The target is a toxin protein from Pantoea, and the sequence given here may be only one domain of it. The binder is a 93-residue helical miniprotein.

Target sequence: MTLKISQEAQEDIHDIRRYTAKNWGKAKAIEYILQLQLTMKTLEKSPQLGIERDEIRAGARSFPCGRHIIFYRALADGIVVTAVLGQLQDPKRHL

Starting binder sequence: HLSAEERKRLARVRIDALIEEASDPAKSLEEQSFAINELLVMIKAGEGSASDLERAIRKVEKAGKKSKDPKYRRETEQRVSALKSILEEIKAQ

A model of the two together, with the target as the first chain:
Amino acid sequence: MTLKISQEAQEDIHDIRRYTAKNWGKAKAIEYILQLQLTMKTLEKSPQLGIERDEIRAGARSFPCGRHIIFYRALADGIVVTAVLGQLQDPKRHL
Amino acid sequence: HLSAEERKRLARVRIDALIEEASDPAKSLEEQSFAINELLVMIKAGEGSASDLERAIRKVEKAGKKSKDPKYRRETEQRVSALKSILEEIKAQ
């Protein structure tokens, strides 16, 4: 099983951690990042759980977690997380 | 501070609501997926059980089979398959 996180998605997670820590404190940021990571592990094991997003890019899938949407694609034995975007962003406008 | 019994009661109410949202044909795929993830988080935290996930799977599958929308049918078939795999992992723990 392989969970890969692209450079763009790593930057997204870093920004989320900073923003959450600034607004709700370090403890809440740690809890929230753990929730994102655990959700990514679930998707790694069961990639079909997320919504198909072929209209954005062939093979793309998305799945919401908290205030964000995890974008990923399936690999033979896991996933690559390609972006983590805020739910207030309209995917049709920004992707 | 909520008592243990009060927390258990509130969890049951929320779990039932999440199952309804996950299988509600008036909700978008995104809204249904949000409910599914919230349900999985609660079950893994010990606030729900494998039986709650089994019930969700049955209702999601029924909703998909009623739909004439090919995309919705395909998405719900994939969800059901994924949720059944997750259910087996939870039971093995």

Every structure and outcome below was computed by a structural model; the effects are plausible, but none has been tested in the laboratory.

Our model estimated that p.Leu29Lys + p.Ile86Lys diminished binding, and by a wide margin. Both positions were greasy contacts in the starting binder. Leu29, on helix 2, rested against the target's Ile51, and Ile86, on helix 4, sat against the target's Thr42 and Ser46. With both lysines in place the model no longer settled on a reliable arrangement of the two proteins, so there were no new contacts to compare. A likely reason is that a charged lysine is a poor replacement for a side chain that rests on a hydrophobic residue such as Ile51. The two swaps were made together, so their separate costs are unknown. The starting binder remained the best design so far.

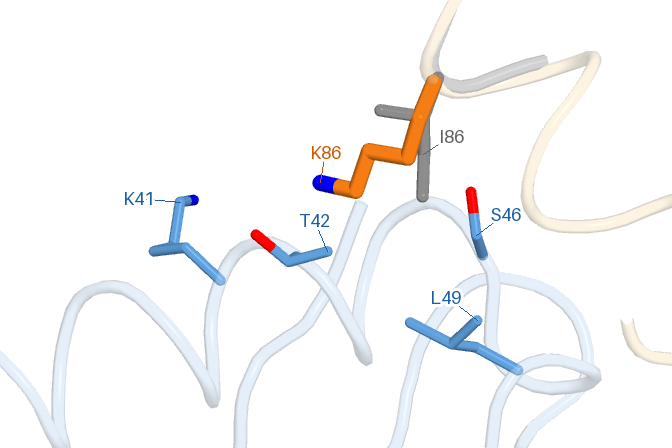
Close-up of p.Ile86Lys laid onto the earlier design's pose, with the old side chain in gray, the new one in orange and target residues Lys41, Thr42, Ser46 and Leu49 in blue. In every panel, a dashed line is a polar contact in that particular model; the text counts only contacts that most of the models share.

The predicted effect of p.Phe34Trp + p.Val41Ala on binding was positive. Both residues are on helix 2. Phe34 had rested on the target's Pro64; Trp34 kept that contact and added a hydrogen bond from its side chain to the backbone of the target's Gly66. Val41 had only grazed the target's Gln35, and Ala41 made no lasting contact at all. Nearby, the binder's Asn37 picked up a hydrogen bond to the target's Thr39. The tryptophan probably helped because it is aromatic like phenylalanine but also has a polar NH group, though this variant did not separate its effect from that of the alanine. Both swaps were carried forward in the new best design so far.

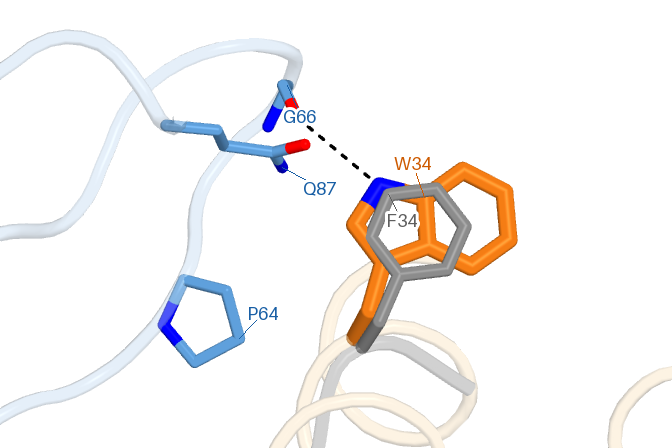
Close-up of p.Phe34Trp with target residues Pro64, Gly66 and Gln87.

Following p.Arg74Met + p.Gln78Arg + p.Ile86Phe, the binder–target complex was predicted to show severely impaired binding. All three positions are on helix 4. In the best design so far, Arg74 formed a salt bridge with the target's Glu52, Gln78 lay against Gln48 and hydrogen-bonded to both Glu52 and Arg61, and Ile86 sat on Thr42 and Ser46. The model could not place the variant with any confidence, so its contacts offer no explanation. One plausible contributor is that methionine has no charge with which to answer Glu52. None of the three swaps was kept, and the blame cannot be divided among them.

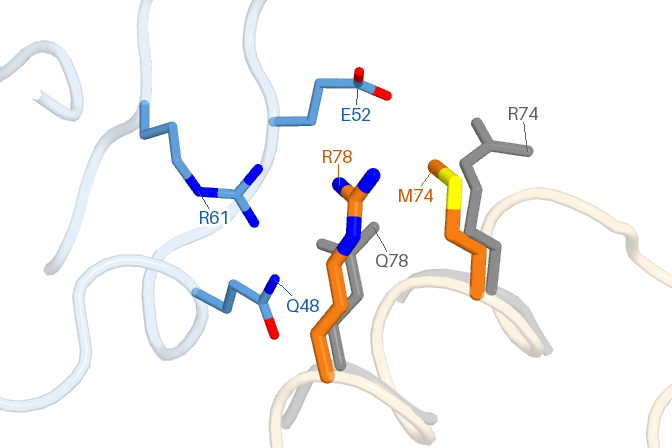
Close-up of p.Gln78Arg and p.Arg74Met with target residues Gln48, Glu52 and Arg61.

Our model estimated that p.Glu30Asp + p.Trp34Phe diminished binding. The second swap returned position 34 to its starting residue. Glu30, on helix 2, had leaned on the target's Ile51 and formed a salt bridge with Arg53; Asp30 kept the salt bridge but lost the contact with Ile51. Phe34 still rested on Pro64, but the hydrogen bond to the backbone of Gly66 was gone. The binder's Asn37 also exchanged its hydrogen bond to Thr39 for one to the backbone of Pro64. The shorter aspartate probably reached less of the surface, but the loss of the tryptophan could account for the result equally well. The best design so far kept Glu30 and Trp34.

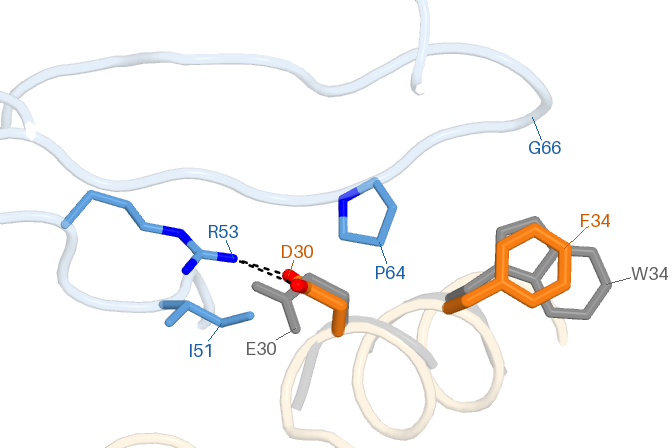
Close-up of p.Glu30Asp and p.Trp34Phe with target residues Ile51, Arg53, Pro64 and Gly66.

The predicted effect of p.Leu40Lys + p.Ile86Ala on binding was strongly negative. Leu40, on helix 2, had made only light contact with the target's Thr42 and Leu49, while Ile86 on helix 4 was more firmly seated against Thr42 and Ser46. Again the model gave no dependable placement, so the new contacts cannot be read. Alanine is much smaller than isoleucine and would be expected to fill less of the space beside Thr42 and Ser46, but the lysine may have mattered as much or more. Neither swap was carried forward.

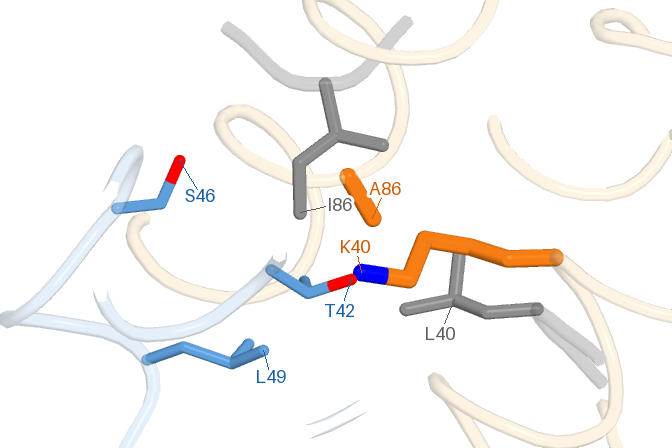
Close-up of p.Ile86Ala and p.Leu40Lys laid onto the earlier design's pose, with target residues Thr42, Ser46 and Leu49.

Following p.Leu40Val + p.Glu75Gln, the binder–target complex was predicted to show essentially unchanged binding. Val40 lost the light contact that Leu40 had made with Thr42 and Leu49. Glu75, on helix 4, had touched the target's Ile51 and Glu52 and hydrogen-bonded to the backbone of Glu52, even though its negative charge lay close to that of Glu52. Gln75 removed the clash of like charges but kept only the contact with Ile51. The relief of repulsion may have been offset by the lost contacts. With no clear gain, the best design so far stayed as it was, with Leu40 and Glu75.

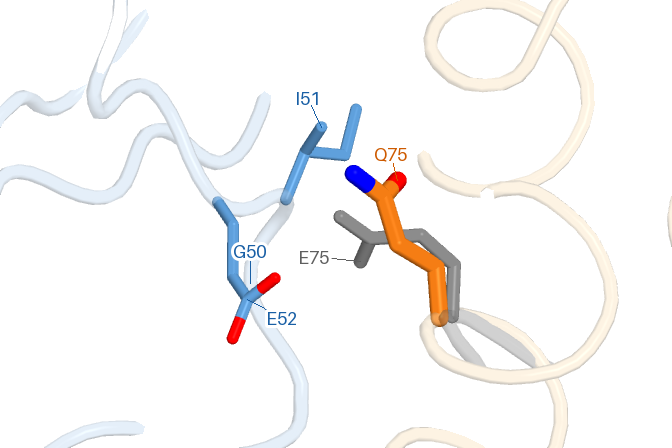
Close-up of p.Glu75Gln with target residues Gly50, Ile51 and Glu52.

Our model estimated that p.Glu75Gln + p.Arg79Met boosted binding. Here the same glutamine was paired with a different partner. Gln75 kept its contacts with Ile51 and Glu52, along with the hydrogen bond to the backbone of Glu52, and no longer placed a negative charge beside that residue. Met79, also on helix 4, touched the target's Gln48 and Leu49 only lightly, as Arg79 had. Removing the repulsion while keeping the hydrogen bond is a reasonable explanation, although the contribution of Met79 was not isolated. Both swaps entered the new best design so far.

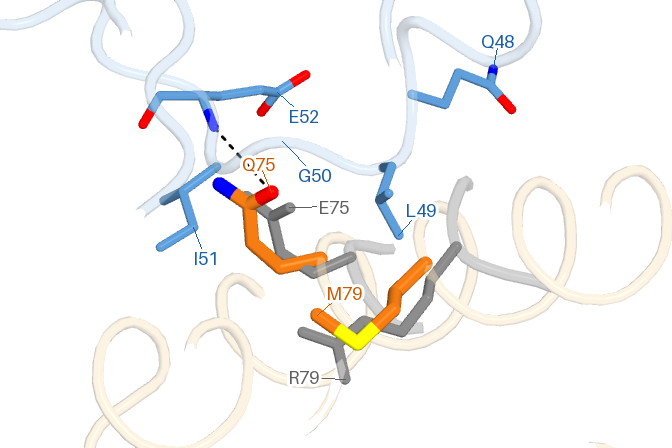
Close-up of p.Glu75Gln and p.Arg79Met with target residues Gln48, Leu49, Gly50, Ile51 and Glu52.

The predicted effect of p.Glu30Lys + p.Ala82Ser on binding was negative. Lys30 gave up Glu30's contact with Ile51 and its salt bridge with Arg53. It turned instead to another part of the target, touching Pro64, Ile69 and Arg93, forming a salt bridge with Asp90 and bonding to the backbone of Arg93. The binder's backbone at position 30 also bonded to that of Leu95, the target's last residue, and Ser28 of the binder reached the same backbone. On helix 4, Ser82 kept Ala82's contact with Leu49 and gained a hydrogen bond to its backbone, but lost the contact with Gln48. Gln75 lost its bond to the backbone of Glu52. These many new contacts do not explain a poorer prediction; one possibility is that a positive charge suits the surroundings of Arg53 badly. Glu30 and Ala82 stayed.

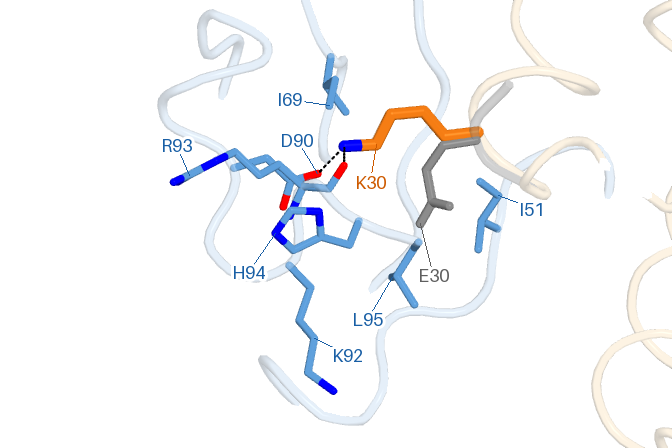
Close-up of p.Glu30Lys with target residues Ile51, Ile69, Asp90, Lys92, Arg93, His94 and Leu95.

Following p.Glu31Thr + p.Ile86Met, the binder–target complex was predicted to show impaired binding. Position 31, on helix 2, had no lasting contact with the target before or after the swap. Met86 still touched Thr42 but no longer Ser46, and the neighboring Leu83 of the binder lost its contact with the target's Leu49. The longer, more flexible methionine probably fitted this spot less well than the compact isoleucine. The best design so far kept Glu31 and Ile86.

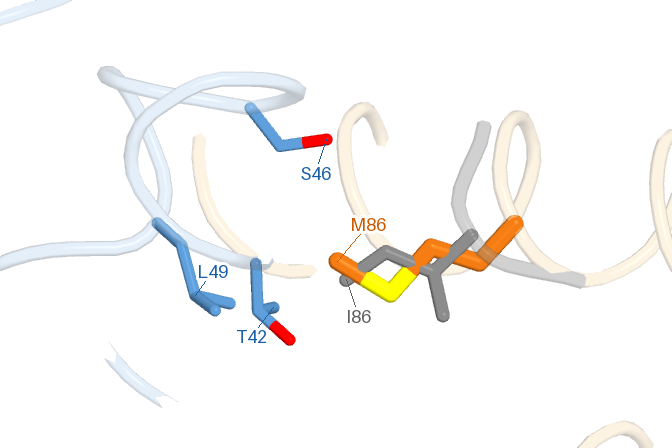
Close-up of p.Ile86Met with target residues Thr42, Ser46 and Leu49.

Our model estimated that p.Gln78Ser + p.Met79Tyr diminished binding, and severely. Ser78 still touched the target's Gln48, but the hydrogen bonds that Gln78 had made to Glu52 and Arg61 were gone. Tyr79 made only slight contact, now with Leu49 and Ile51. Around them, Gln75 moved its hydrogen bonding from the backbone of Glu52 to that of Leu49 and Gly50, and Leu83 came away from Leu49. Serine is probably too short to do glutamine's work between Glu52 and Arg61, though the tyrosine may also have disturbed its neighbors. Neither swap was kept.

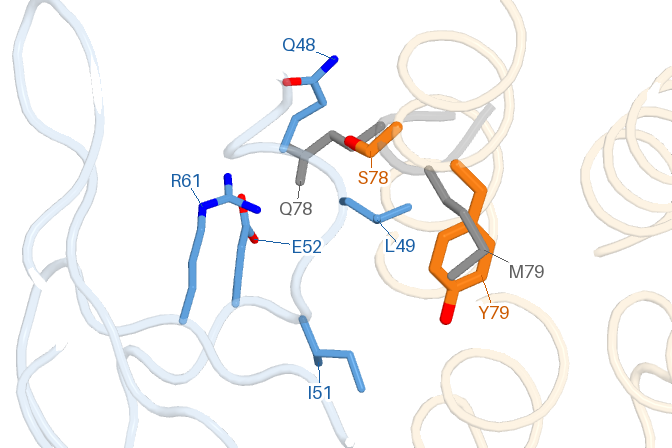
Close-up of p.Gln78Ser and p.Met79Tyr with target residues Gln48, Leu49, Ile51, Glu52 and Arg61.

The predicted effect of p.Glu31Arg + p.Gln75Lys + p.Glu89Gln on binding was strongly negative. Arg31 made no lasting contact, just as Glu31 had not. Lys75 reached the backbone of the target's Gln48, Leu49 and Gly50 and still touched Ile51, but lost Glu52 and sat near the like-charged Arg61. At the far end of helix 4, Glu89 had formed a salt bridge with the target's Lys45; the uncharged Gln89 only brushed against it. The binder's Arg74 also lost its packing against Glu52, and Gln78 its bond to Arg61. The changes in charge, at position 75, position 89 or both, seem the likeliest cause. All three swaps were dropped.

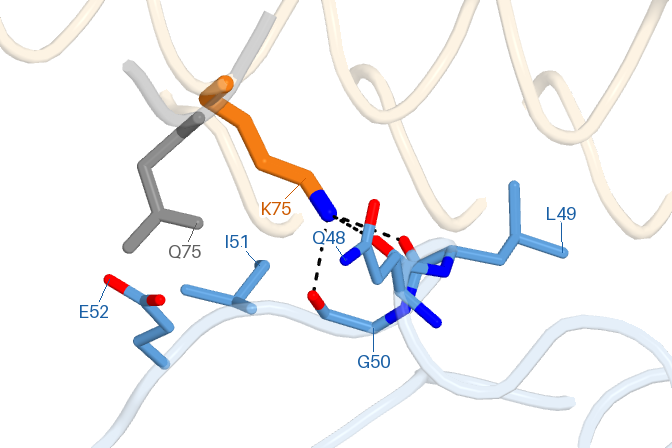
Close-up of p.Gln75Lys with target residues Gln48, Leu49, Gly50, Ile51 and Glu52.

Following p.Lys27Trp + p.Gln78Arg, the binder–target complex was predicted to show severely impaired binding. Position 27 lies in a loop and had no steady contact with the target as either residue. Arg78 kept its contact with Gln48 and formed a salt bridge with Glu52, but it also brought a positive charge close to the target's Arg61, where Gln78 had made a hydrogen bond. Gln75 again shifted from Glu52 to the backbone of Leu49 and Gly50, and Arg74 lost its packing on Glu52. Repulsion from Arg61 may well have outweighed the new salt bridge. The best design so far kept Lys27 and Gln78.

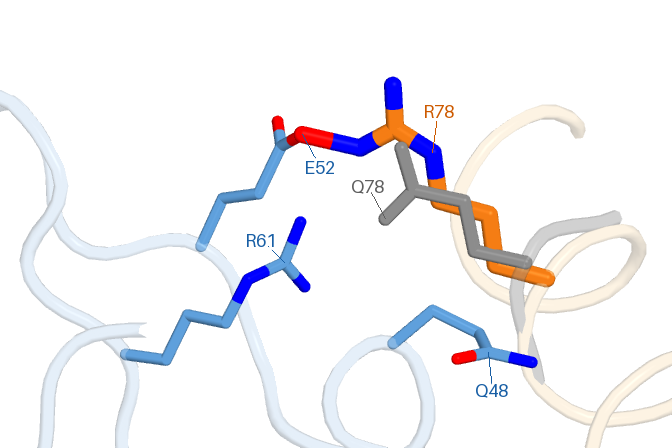
Close-up of p.Gln78Arg with target residues Gln48, Glu52 and Arg61.

Our model estimated that p.Glu30Ile + p.Ile36Ala diminished binding. Ile30 still covered the target's Ile51 and added contacts with Pro64 and Ile69, but it could not form Glu30's salt bridge with Arg53. Ile36, also on helix 2, had brushed Leu49, and Ala36 did not reach the target. Asn37 gained a bond to the backbone of Pro64. The extra greasy contact may not have made up for the lost charge, although the trimmed side chain at position 36 could have contributed. Both original residues stayed.

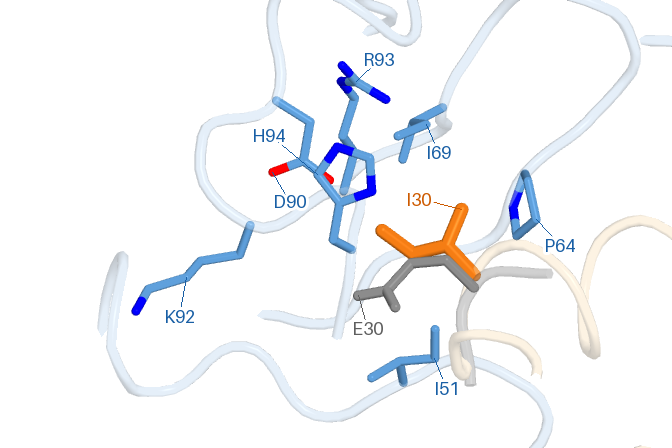
Close-up of p.Glu30Ile with target residues Ile51, Pro64, Ile69, Asp90, Lys92, Arg93 and His94.

The predicted effect of p.Glu21Asn + p.Ala82Gly + p.Ser85Asp on binding was roughly neutral. Position 21, on helix 1, had no steady contact with the target in either form. Gly82 lost most of Ala82's hold on Gln48 and Leu49, leaving a faint touch on Ser46 and Gln48. Asp85, where Ser85 had only grazed Ser46, gained a hydrogen bond to Gln48. Gln75 added a bond to the backbone of Gly50 but lost its packing on Glu52. The new polar contact may have balanced the lost ones. None of the swaps was adopted.

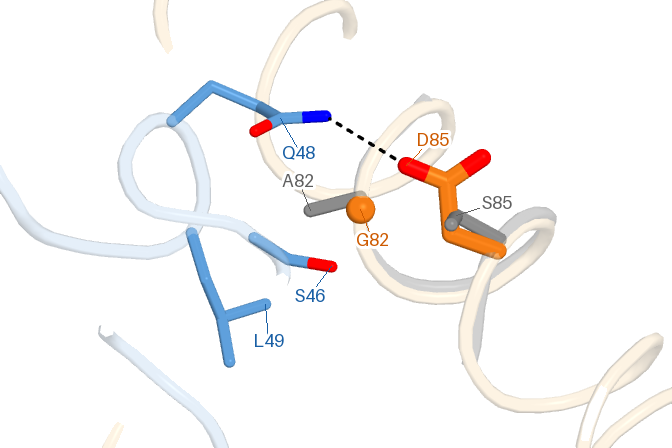
Close-up of p.Ala82Gly and p.Ser85Asp with target residues Ser46, Gln48 and Leu49.

Following p.Leu29Met + p.Gln78Tyr + p.Ala82Val, the binder–target complex was predicted to show severely impaired binding. The three original residues had covered neighboring parts of the target: Leu29 on Ile51, Gln78 on Gln48 with bonds to Glu52 and Arg61, and Ala82 on Gln48 and Leu49. The model found no trustworthy arrangement for the variant, so nothing can be said about its contacts. The bulk of tyrosine in place of glutamine is one possible cause, but the three swaps cannot be separated. The best design so far was unchanged.

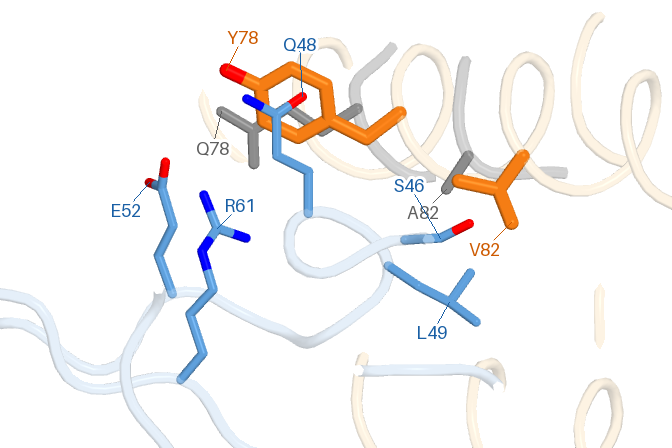
Close-up of p.Gln78Tyr and p.Ala82Val with target residues Ser46, Gln48, Leu49, Glu52 and Arg61.

Our model estimated that p.Ala41Met + p.Lys44Tyr + p.Lys59Leu boosted binding. On helix 2, Ala41 had made no steady contact, whereas Met41 lay against the target's Gln35 and Leu38. Lys44 had offered a hydrogen bond to Thr42; Tyr44 kept one and also covered Leu38. Leu59, on helix 3, did not touch the target, and neither had Lys59. The gain probably came from larger, more hydrophobic side chains meeting Leu38, although the share of each swap is unknown. All three were carried forward in the new best design so far.

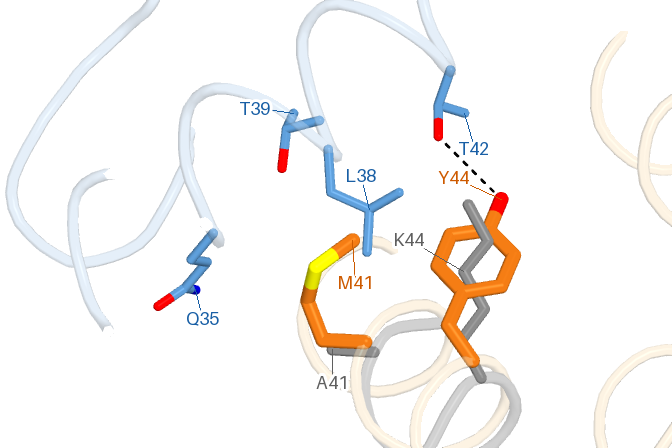
Close-up of p.Lys44Tyr and p.Ala41Met with target residues Gln35, Leu38, Thr39 and Thr42.

The predicted effect of p.Gln78Thr + p.Ala82Val + p.Glu89Arg on binding was negative. Thr78 rested on Gln48 but lost the bonds to Glu52 and Arg61. Val82 touched Ser46 and Leu49 but not Gln48. Arg89 replaced a salt bridge with two positive charges side by side, its own and that of the target's Lys45. Elsewhere, Lys71 and Met79 of the binder gained contacts with Glu52 and Leu49, while Tyr44 lost its bond to Thr42 and Gln75 gave up Ile51 and the backbone of Glu52 for that of Leu49. The repulsion at Lys45 is a likely contributor, but not an isolated one. The three swaps were set aside.

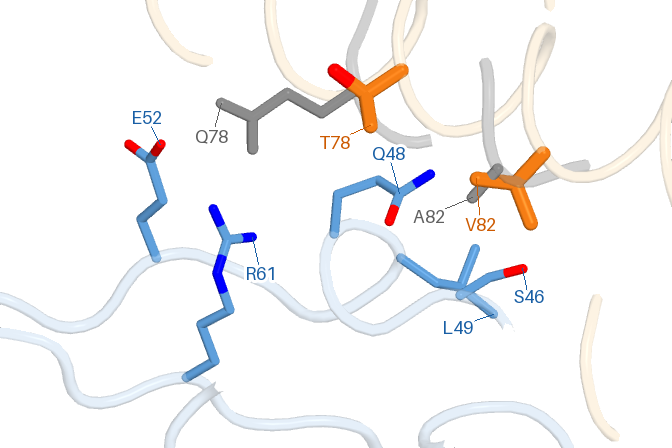
Close-up of p.Ala82Val and p.Gln78Thr with target residues Ser46, Gln48, Leu49, Glu52 and Arg61.

Following p.Leu29Ile + p.Glu89Asp, the binder–target complex was predicted to show much the same binding as before. Ile29 covered the target's Ile51 just as Leu29 had. Asp89 kept the negative charge but, being shorter, only grazed Lys45 instead of forming the salt bridge. Both swaps preserved the character of the original side chain, which may be why so little changed. Leu29 and Glu89 remained in the best design so far.

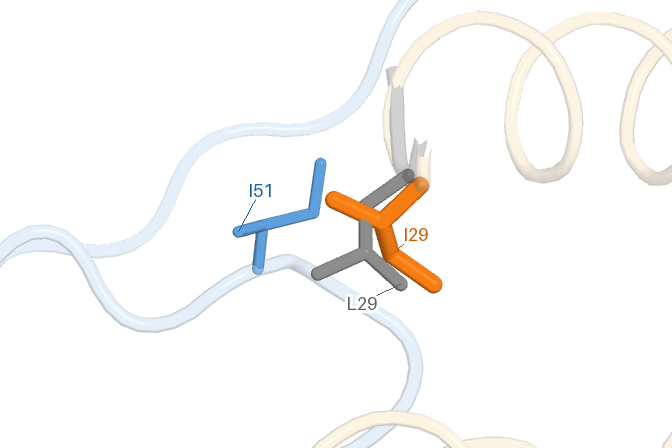
Close-up of p.Leu29Ile with target residue Ile51.

Our model estimated that p.Ser33Phe + p.Gln75Gly + p.Ser85Tyr diminished binding, again by a wide margin. Ser33, on helix 2, had nestled against the target's Phe63 and Pro64; Gln75 had held Ile51 and Glu52; and Ser85 had barely met Ser46. No reliable arrangement emerged for the variant, so the contacts cannot show what failed. Glycine has no side chain with which to replace glutamine's hydrogen bond, but the two bulky aromatic residues may have been just as harmful. None of the three was kept.

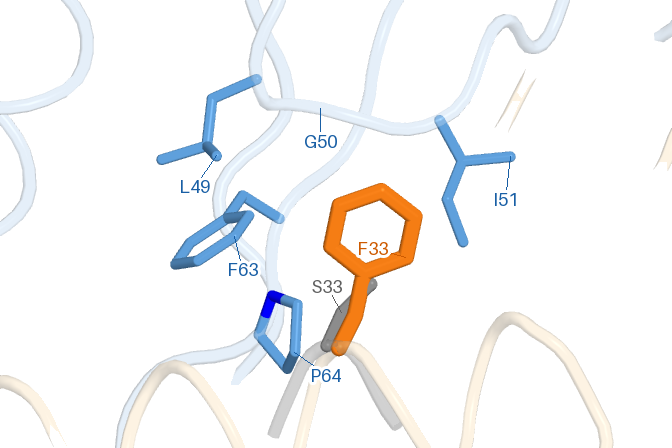
Close-up of p.Ser33Phe with target residues Leu49, Gly50, Ile51, Phe63 and Pro64.

The best design overall was therefore the one that reached its final form with Met41, Tyr44 and Leu59. Relative to the starting binder it carries p.Phe34Trp + p.Val41Met + p.Lys44Tyr + p.Lys59Leu + p.Glu75Gln + p.Arg79Met, and it was predicted to bind far better.

Final binder sequence: HLSAEERKRLARVRIDALIEEASDPAKSLEEQSWAINELLMMIYAGEGSASDLERAIRLVEKAGKKSKDPKYRRQTEQMVSALKSILEEIKAQ

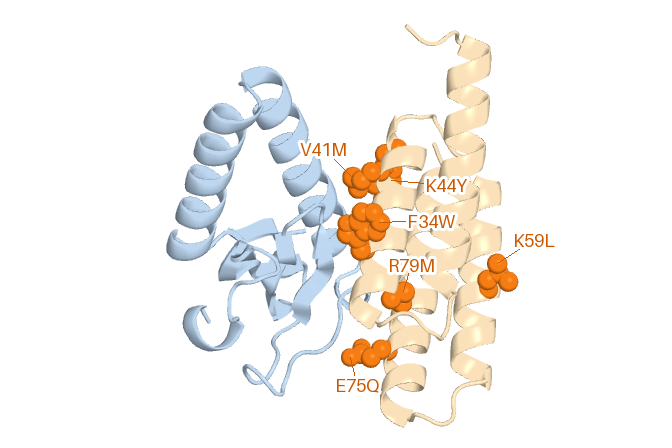
The whole final complex, with the target in pale blue, the binder in pale orange and the side chains that differ from the start shown as orange spheres.

Taken together, the predictions favor a binder that lays two helices, 2 and 4, across this target. On helix 2, position 29 wants a compact hydrophobic side chain against Ile51: leucine and isoleucine looked equivalent, while variants with lysine or methionine did much worse in company with other swaps. Position 33 is best left small beside Phe63 and Pro64, though the one bulky replacement was never tested alone. Position 34 favors tryptophan, which can cover Pro64 and also bond to the backbone of Gly66. Positions 41 and 44 favor methionine and tyrosine, which reach Leu38. Glutamate is the safest choice at position 30, since aspartate, lysine and isoleucine all came with poorer predictions; its salt bridge with Arg53 does not appear in the final model, so the reason remains open.

On helix 4, position 75 favors an uncharged glutamine that can bond to the backbone of Glu52 without repelling its side chain. Position 78 favors glutamine, which can serve both Glu52 and Arg61; arginine, serine, tyrosine and threonine all appeared in weaker variants, always with other changes. Position 86 favors isoleucine against Thr42 and Ser46, and position 89 a negative charge facing Lys45. Arg74 is worth keeping opposite Glu52, on thinner evidence. Position 82 tolerated glycine in one combination, so alanine there looks suitable rather than essential.

The main things to avoid are positive charge near Arg61 or Lys45, negative charge crowding Glu52, and charged side chains on the greasy contact with Ile51. Extra contacts alone are a poor guide: lysine at position 30 gained many near the target's tail, and the prediction still fell.